The starting design was a 118-residue nanobody set against a SnoaL-like domain-containing protein from Actinomycetes. All structures and binding effects described here came from computation, not from experiment.

Target: MTIQEARRRLEQYFAEHPPALSGQLYIGSEWWEDADDYLPYWGAREYIVDGRLEFNRMDNLAIFIDKRTGEVRREYFTPNFDKIAGMTRVDAPDA

Starting nanobody: QVQLVETGGGLVQPGGSLKLSCAASGSTFLIYRMGWYRQAPGKQRELVATMNSYLTPYSEDSVKGRFTISRDNAKNTVYLQMNSLKPEDTAVYYCNAVLKFDSTRHYWGQGTQVTVSS

Predicted structure:
Amino acid sequence: MTIQEARRRLEQYFAEHPPALSGQLYIGSEWWEDADDYLPYWGAREYIVDGRLEFNRMDNLAIFIDKRTGEVRREYFTPNFDKIAGMTRVDAPDA
Amino acid sequence: QVQLVETGGGLVQPGGSLKLSCAASGSTFLIYRMGWYRQAPGKQRELVATMNSYLTPYSEDSVKGRFTISRDNAKNTVYLQMNSLKPEDTAVYYCNAVLKFDSTRHYWGQGTQVTVSS
């Protein structure tokens, strides 16, 4: 799937599974990828765009989107550090 | 993990300028959100500026228009350009890195002193 299809899939996922945020949901344009997955940067707009620390997410979950199936997986960062550290940065602009 | 080293602090007169640097060492610099905080004696550490997305720097209202954060990914370095310095800007300035995918992990430098005095 393309990165724009993955972005739409993530938007649908959050509509069905609203995240526990203290601000406005924002899916950034700065993503990562490897052969199997996309890794979006997302959170509260007040944190991601405006830098307001009180809106920072208080979880440690990464979201992976499977490039073949579109499956959305929530996984802890620590067991996935080596995978994430090997990923390549990719732009995922809105629209 | 990341190690952060701040440089560029010092004594400067009111109205002067300083440029702080924060060199990051370790792998995967791009997975960190970088920022600058400061702490004056007897006060809590406060946000000064953060490099949020790669296109949108943010500065706190008290320093907006005077302080500008920037990032050089090739050098694994963030900067804080401080212009029109005032005595109330006197503080220890800290570089901060936060993992983009685990926001409970903050990394801090040792800090660099900025003193604005006539």

Residues are numbered sequentially along each chain, not by an antibody scheme. The binder's CDR3 loop made most of the contacts: Phe101 sat among the target's Trp32, Leu39, Tyr41, Phe77 and Ile84, and Lys100 formed a salt bridge with target Glu30. CDR1 and CDR2 met a target helix around Tyr47 to Asp50. Each mutant was built from, and compared with, the best design so far, called the reference.

## Mutant 1: Y58H and F101V

The predicted verdict on Y58H with F101V was detrimental. Binder Tyr58 had rested against target Asp50, and Phe101 had filled a largely hydrophobic pocket. Valine probably left that pocket underfilled, but the mutant could not be placed reliably, and neither swap could be blamed alone.

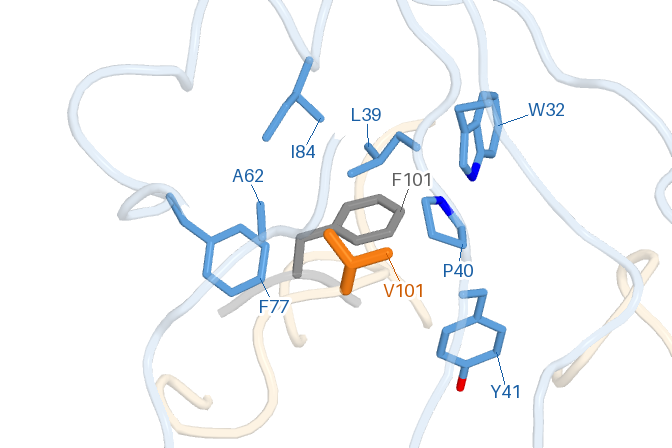
F101V beside target Trp32, Leu39, Tyr41 and Phe77, with the old side chain gray, the new one orange and target residues blue. In every panel, a dashed line is a polar contact in that particular model; only those that persist from model to model count as bonds in the text.

## Mutant 2: R33V and Y58R

Predicted affinity improved after R33V and Y58R. In CDR1, Arg33 had hydrogen-bonded to the backbone of target Tyr47 and Ile48, whereas valine only grazed Tyr41 and Tyr47. In CDR2, Arg58 kept the contact with target Asp50 and added a hydrogen bond to its backbone. Binder Thr28 gained a bond to the backbone of target Ala85, while Ser103 lost one to target Asn56. Credit could not be divided, and both swaps entered the reference.

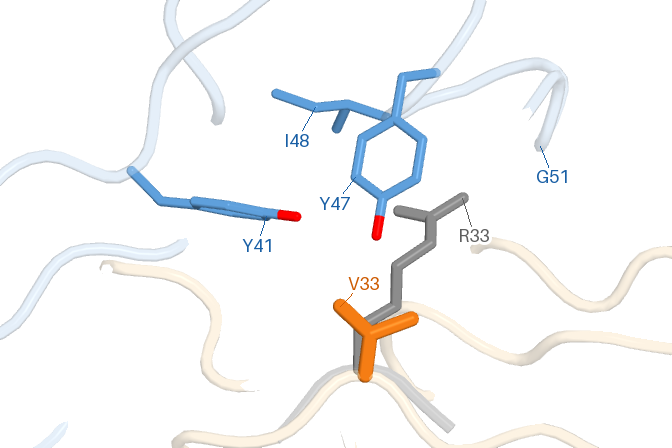
R33V with target Tyr41, Tyr47, Ile48 and Gly51.

## Mutant 3: V33I

Checked in silico, V33I looked like a downgrade. Binder Val33 had only brushed target Tyr41 and Tyr47, and isoleucine, one carbon larger, gave no dependable pose. The contacts did not explain this sensitivity.

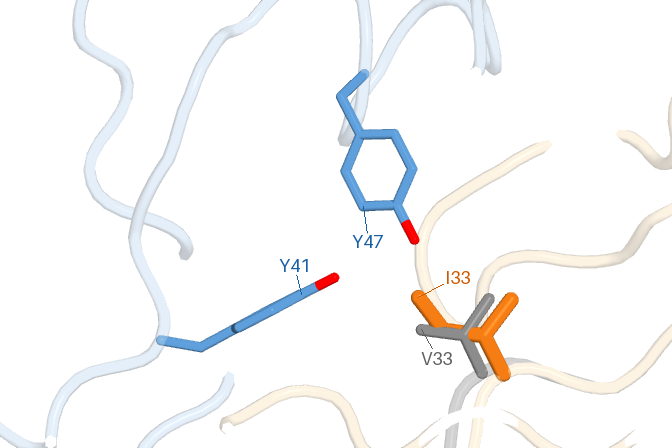
V33I with target Tyr41 and Tyr47.

## Mutant 4: D102S

D102S was computed to be detrimental. In CDR3, Asp102 had lain against target Asn60 and Phe77. The mutant's placement was uncertain, but the shorter, uncharged serine may have lost that fit or altered the loop's shape.

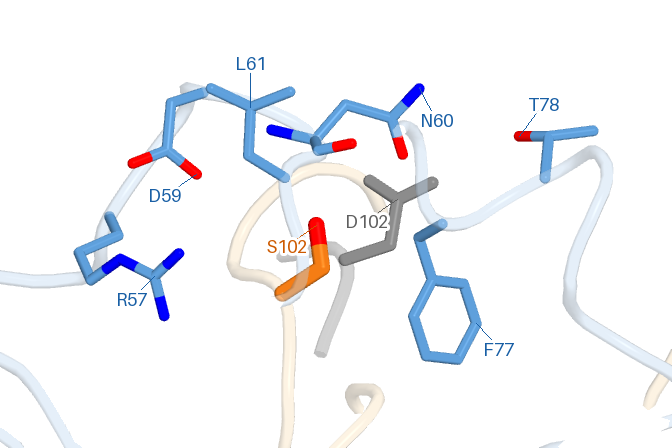
D102S with target Arg57, Asn60, Phe77 and Thr78.

## Mutant 5: N52M and F101L

Modelled affinity fell sharply after N52M and F101L, and no convincing pose emerged. Binder Asn52 had hydrogen-bonded to the backbone of target Ile48, which methionine's side chain cannot do. Leucine kept position 101 hydrophobic but lacked the flat ring that had met target Trp32, Tyr41 and Phe77. Either loss could have mattered.

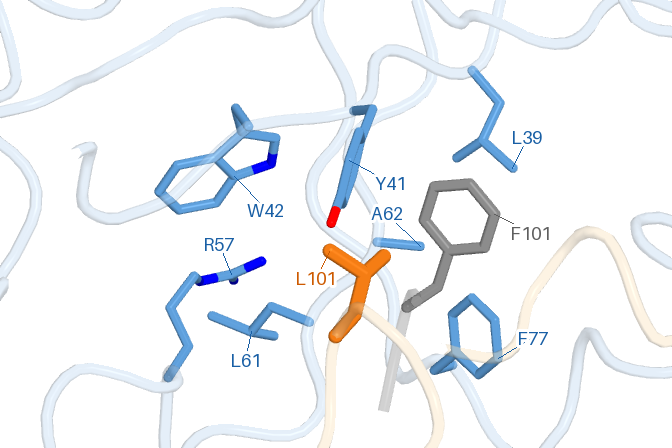
F101L with target Leu39, Tyr41, Leu61 and Phe77.

## Mutant 6: T50S and F101Y

T50S with F101Y looked like a large downgrade in silico, with no trustworthy pose. Binder Thr50 had scarcely reached target Gly51, so removing its methyl group seemed a small change. The other swap added a polar hydroxyl to a tightly surrounded ring, though this pair could not separate the two effects.

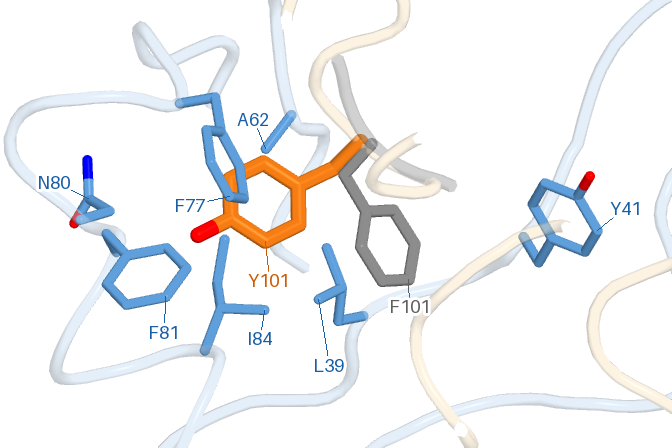
F101Y, laid onto the earlier design's pose, with target Leu39, Tyr41, Phe77 and Ile84.

## Mutant 7: T28V and K100R

The prediction for T28V with K100R was strongly detrimental, and the binding arrangement was unresolved. Valine removed the hydroxyl that may have linked binder Thr28 to the backbone of target Ala85. Arginine kept the charge of Lys100, but its broader tip may have fitted poorly by target Glu30 and Tyr41.

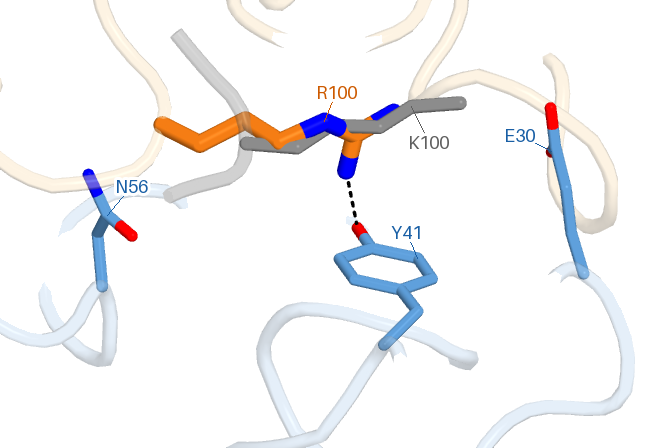
K100R with target Glu30, Tyr41 and Asn56.

## Mutant 8: F101Y

Expected affinity dropped steeply after F101Y alone, again without a reliable pose. This swap was therefore enough for a loss like that of mutant 6. Burying a hydroxyl without a well-placed partner is costly, which may explain why tyrosine fared so badly near target Leu39, Phe77 and Ile84.

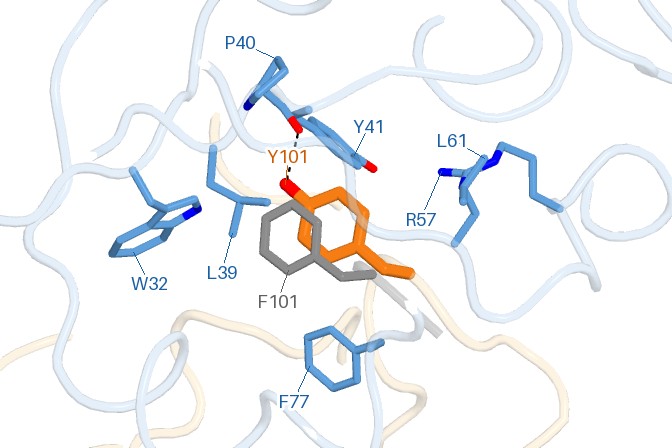
F101Y with target Trp32, Leu39, Tyr41 and Phe77.

## Mutant 9: T28V and T56G

In the model, T28V with T56G was a downgrade. Binder Thr28 had bonded to the backbone of target Ala85, while Thr56 had no consistent target contact. Lost hydrogen bonding or a looser CDR2 could have been responsible, but the pose was too uncertain to tell.

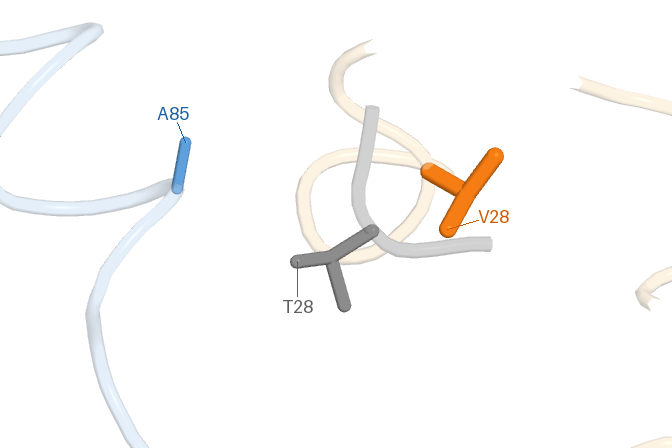
T28V, laid onto the earlier design's pose, with target Ala85.

## Mutant 10: T28Y and S103Y

T28Y with S103Y was predicted to be highly detrimental. Both swaps put bulky rings in place of small polar binder residues: Thr28 beside target Ala85, and Ser103, which had touched target Asn56 and bonded to the Arg57 backbone. Crowding was plausible, though no firm pose confirmed it.

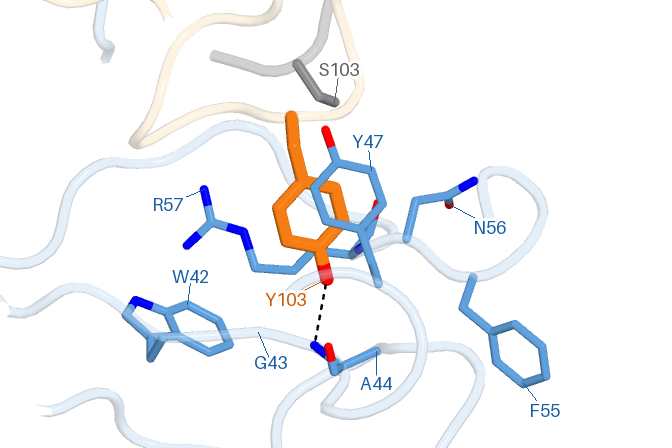
S103Y with target Tyr47, Phe55, Asn56 and Arg57.

## Mutant 11: K100N

Computed affinity was greatly reduced after K100N, and the binder found no settled position. Lysine had offered a positive tip to target Glu30 and a long aliphatic stem to Tyr41. Asparagine has neither, and this single swap suggested that reach, charge or both mattered.

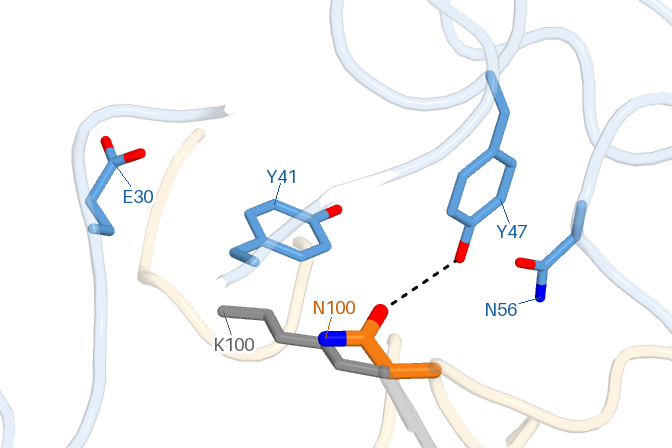
K100N with target Glu30, Tyr41, Tyr47 and Asn56.

## Mutant 12: R58Y and K100F

R58Y with K100F looked like a severe downgrade in silico. The first swap replaced the binder arginine that had bonded to the backbone of target Asp50. The second offered target Tyr41 a ring but left no charge for Glu30. With no credible pose, their shares remained unknown.

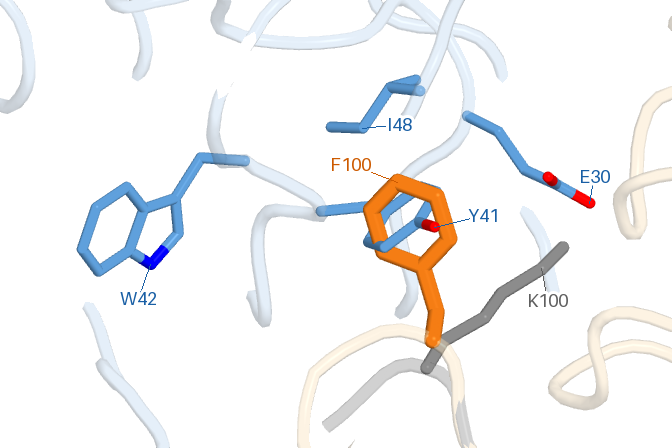
K100F, laid onto the earlier design's pose, with target Glu30, Tyr41 and Ile48.

## Mutant 13: Y32H

The computed verdict on Y32H was strongly beneficial. In CDR1, Tyr32 had made no lasting target contact. Histidine nestled against target Tyr41, Tyr47 and Ile48 and hydrogen-bonded to the Ile48 backbone, so its smaller polar ring apparently fitted where tyrosine had not.

The surrounding interface shifted too. Binder Ser27 met target Phe81, and Phe29 met target Trp32 and Ala85. Binder Thr28 and Arg58 lost their bonds to the target backbone, and Tyr37 left target Leu53. This mutant became the reference.

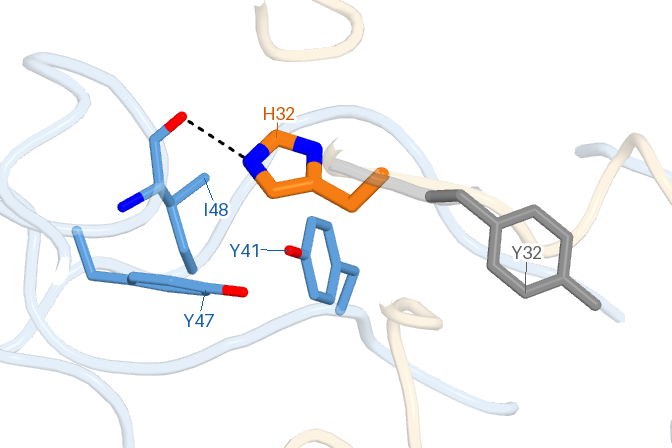
Y32H, with the old binder laid onto the new pose, beside target Tyr41, Tyr47 and Ile48.

## Mutant 14: S103G

Predicted affinity was essentially unchanged after S103G. Glycine kept the binder's backbone hydrogen bond to target Asn56 but lost serine's other bonds to Asn56 and Arg57. Binder Ser27 and Leu30 also lost contact with target Phe81 and Phe77, respectively. The hydroxyl seemed dispensable, but the reference kept serine.

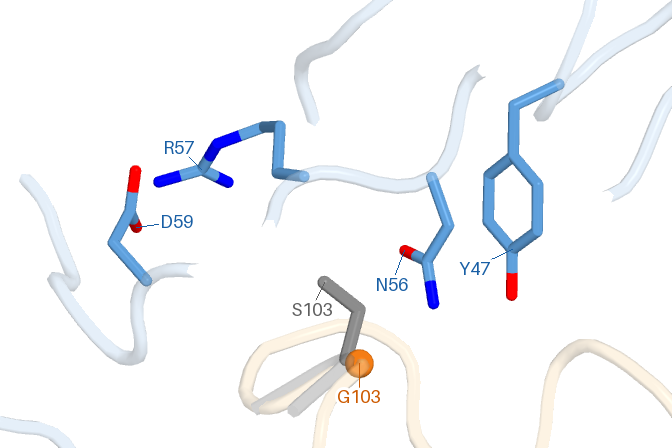
S103G with target Tyr47, Asn56, Arg57 and Asp59.

## Mutant 15: L55G and T104G

L55G with T104G looked like an upgrade in the model. Binder position 55 had no stable target contact before or after, and Gly104 only skimmed target Met58 and Asp59, where threonine had packed. The gains lay elsewhere: binder His32 bonded to target Tyr41, Tyr54 reached target Tyr26, and Arg58 regained its bond to the backbone of target Asp50. One or both glycines may have let the loops settle, and both were carried forward.

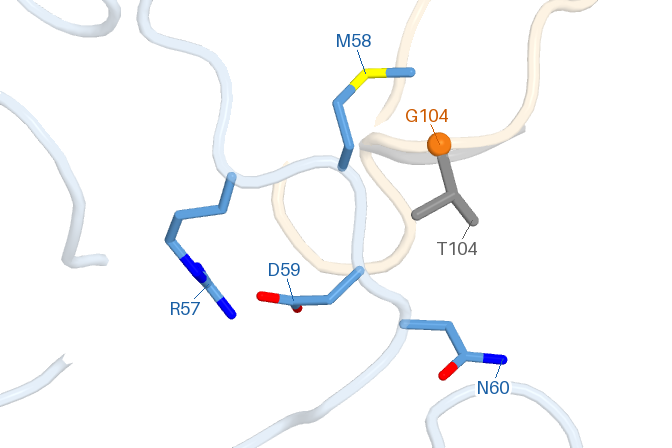
T104G with target Arg57, Met58, Asp59 and Asn60.

## Mutant 16: L30Y and N52Y

L30Y with N52Y was computed to be very detrimental and could not be positioned with confidence. Binder Leu30 had packed against target Phe77 and Phe81, and Asn52 had bonded to the backbone of target Ile48 and Val49. Tyrosine may have been too large at either site.

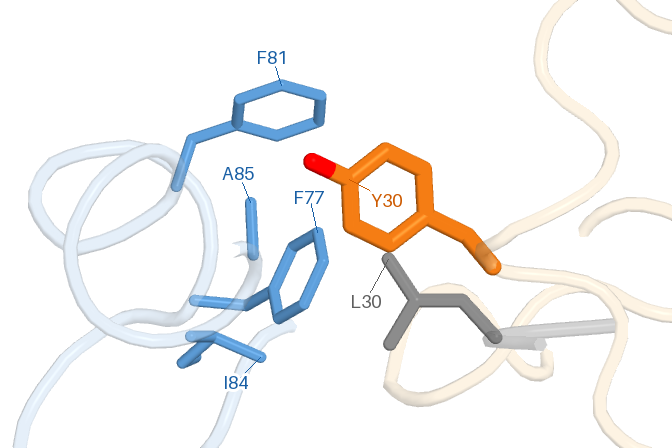
L30Y with target Phe77, Phe81, Ile84 and Ala85.

## Mutant 17: R58L and F101W

Expected affinity stayed about level after R58L and F101W. Binder Leu58 packed against target Leu53, giving up the bond to Asp50 but removing a positive charge near target Arg52. Trp101 retained most pocket contacts, traded target Phe77 for Pro40 and Ala62, and bonded to the Pro40 backbone. Binder Phe29 and Lys100 gained packing on target Ile84 and Glu30, while His32 lost its bond to target Tyr41.

The pocket apparently accepted a larger ring whose polar group found a partner, although the swaps may have offset each other. Neither was kept.

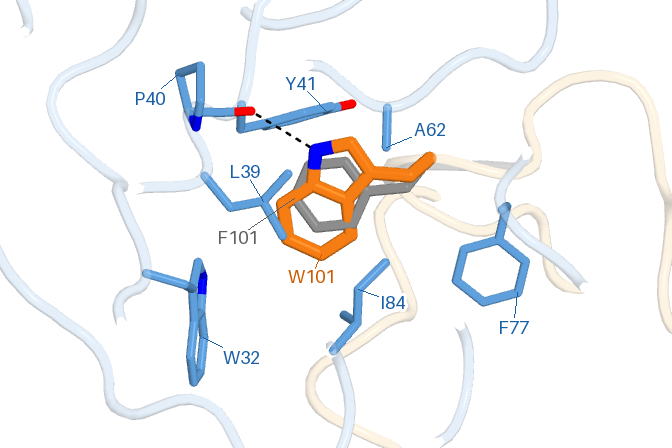
F101W with target Trp32, Leu39, Pro40, Tyr41, Ala62 and Ile84.

## Mutant 18: H32N and R58Y

Checked in silico, H32N with R58Y was a large downgrade. Binder Asn32 hydrogen-bonded to target Tyr41 and Tyr47 and still packed against Tyr47, but lost histidine's packing on Tyr41 and both interactions with Ile48. Binder Tyr58 made no persistent contact where arginine had met target Asp50, Gly51 and Arg52. Either loss could have driven the result.

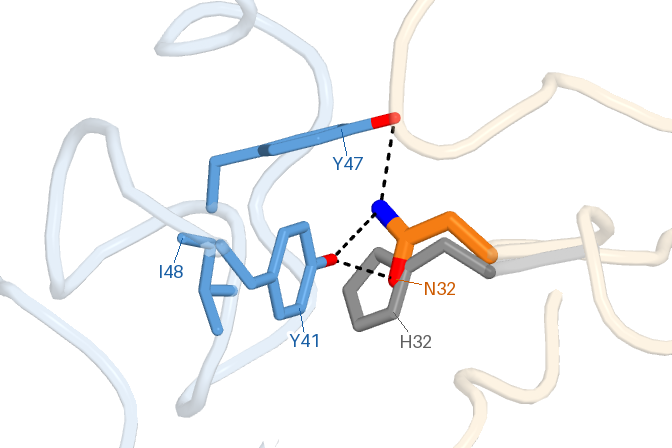
H32N with target Tyr41, Tyr47 and Ile48.

## The resulting design

The best design was mutant 15, carrying Y32H, R33V, L55G, Y58R and T104G. Its interface was modelled with confidence, and it was predicted to bind far better than the start.

Its sequence: QVQLVETGGGLVQPGGSLKLSCAASGSTFLIHVMGWYRQAPGKQRELVATMNSYGTPRSEDSVKGRFTISRDNAKNTVYLQMNSLKPEDTAVYYCNAVLKFDSGRHYWGQGTQVTVSS

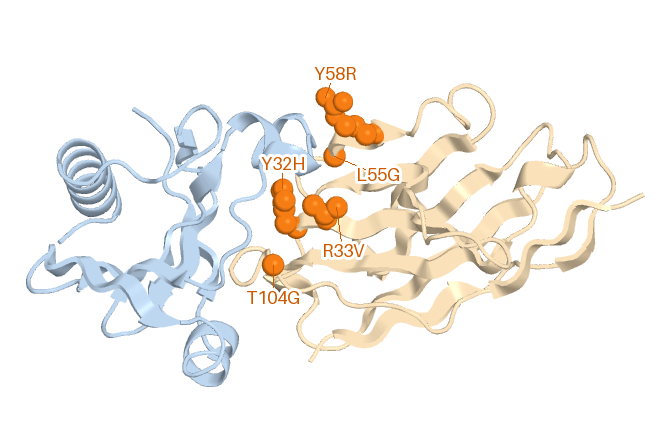
The whole final complex, with the target pale blue, the binder pale orange and side chains that differ from the start as orange spheres.

The predictions favored two binder anchors around target Tyr41. Position 101 suited a large hydrophobic ring in the pocket shared with target Trp32, Leu39, Phe77 and Ile84: phenylalanine, or possibly tryptophan. Position 32 suited histidine, which combined ring packing with hydrogen bonds to target Tyr41 and the Ile48 backbone.

Around these anchors, the favored binder offered polar side chains at Asn52, Thr56 and Arg58 to the target backbone from Ile48 to Asp50, and hydrophobic ones at Phe29 and Leu30 to target Trp32, Phe77 and Phe81. It kept Lys100 against target Tyr41, although the Glu30 salt bridge was no longer evident, and Asp102 against target Phe77. Small residues suited binder positions 103 and 104.

The predictions argued most directly against tyrosine at binder positions 32 and 101, isoleucine at 33, asparagine at 100 and serine at 102. Paired swaps also cautioned, less conclusively, against aliphatic residues at 101, other replacements for Lys100, and bulky rings at 28, 30, 52, 58 and 103.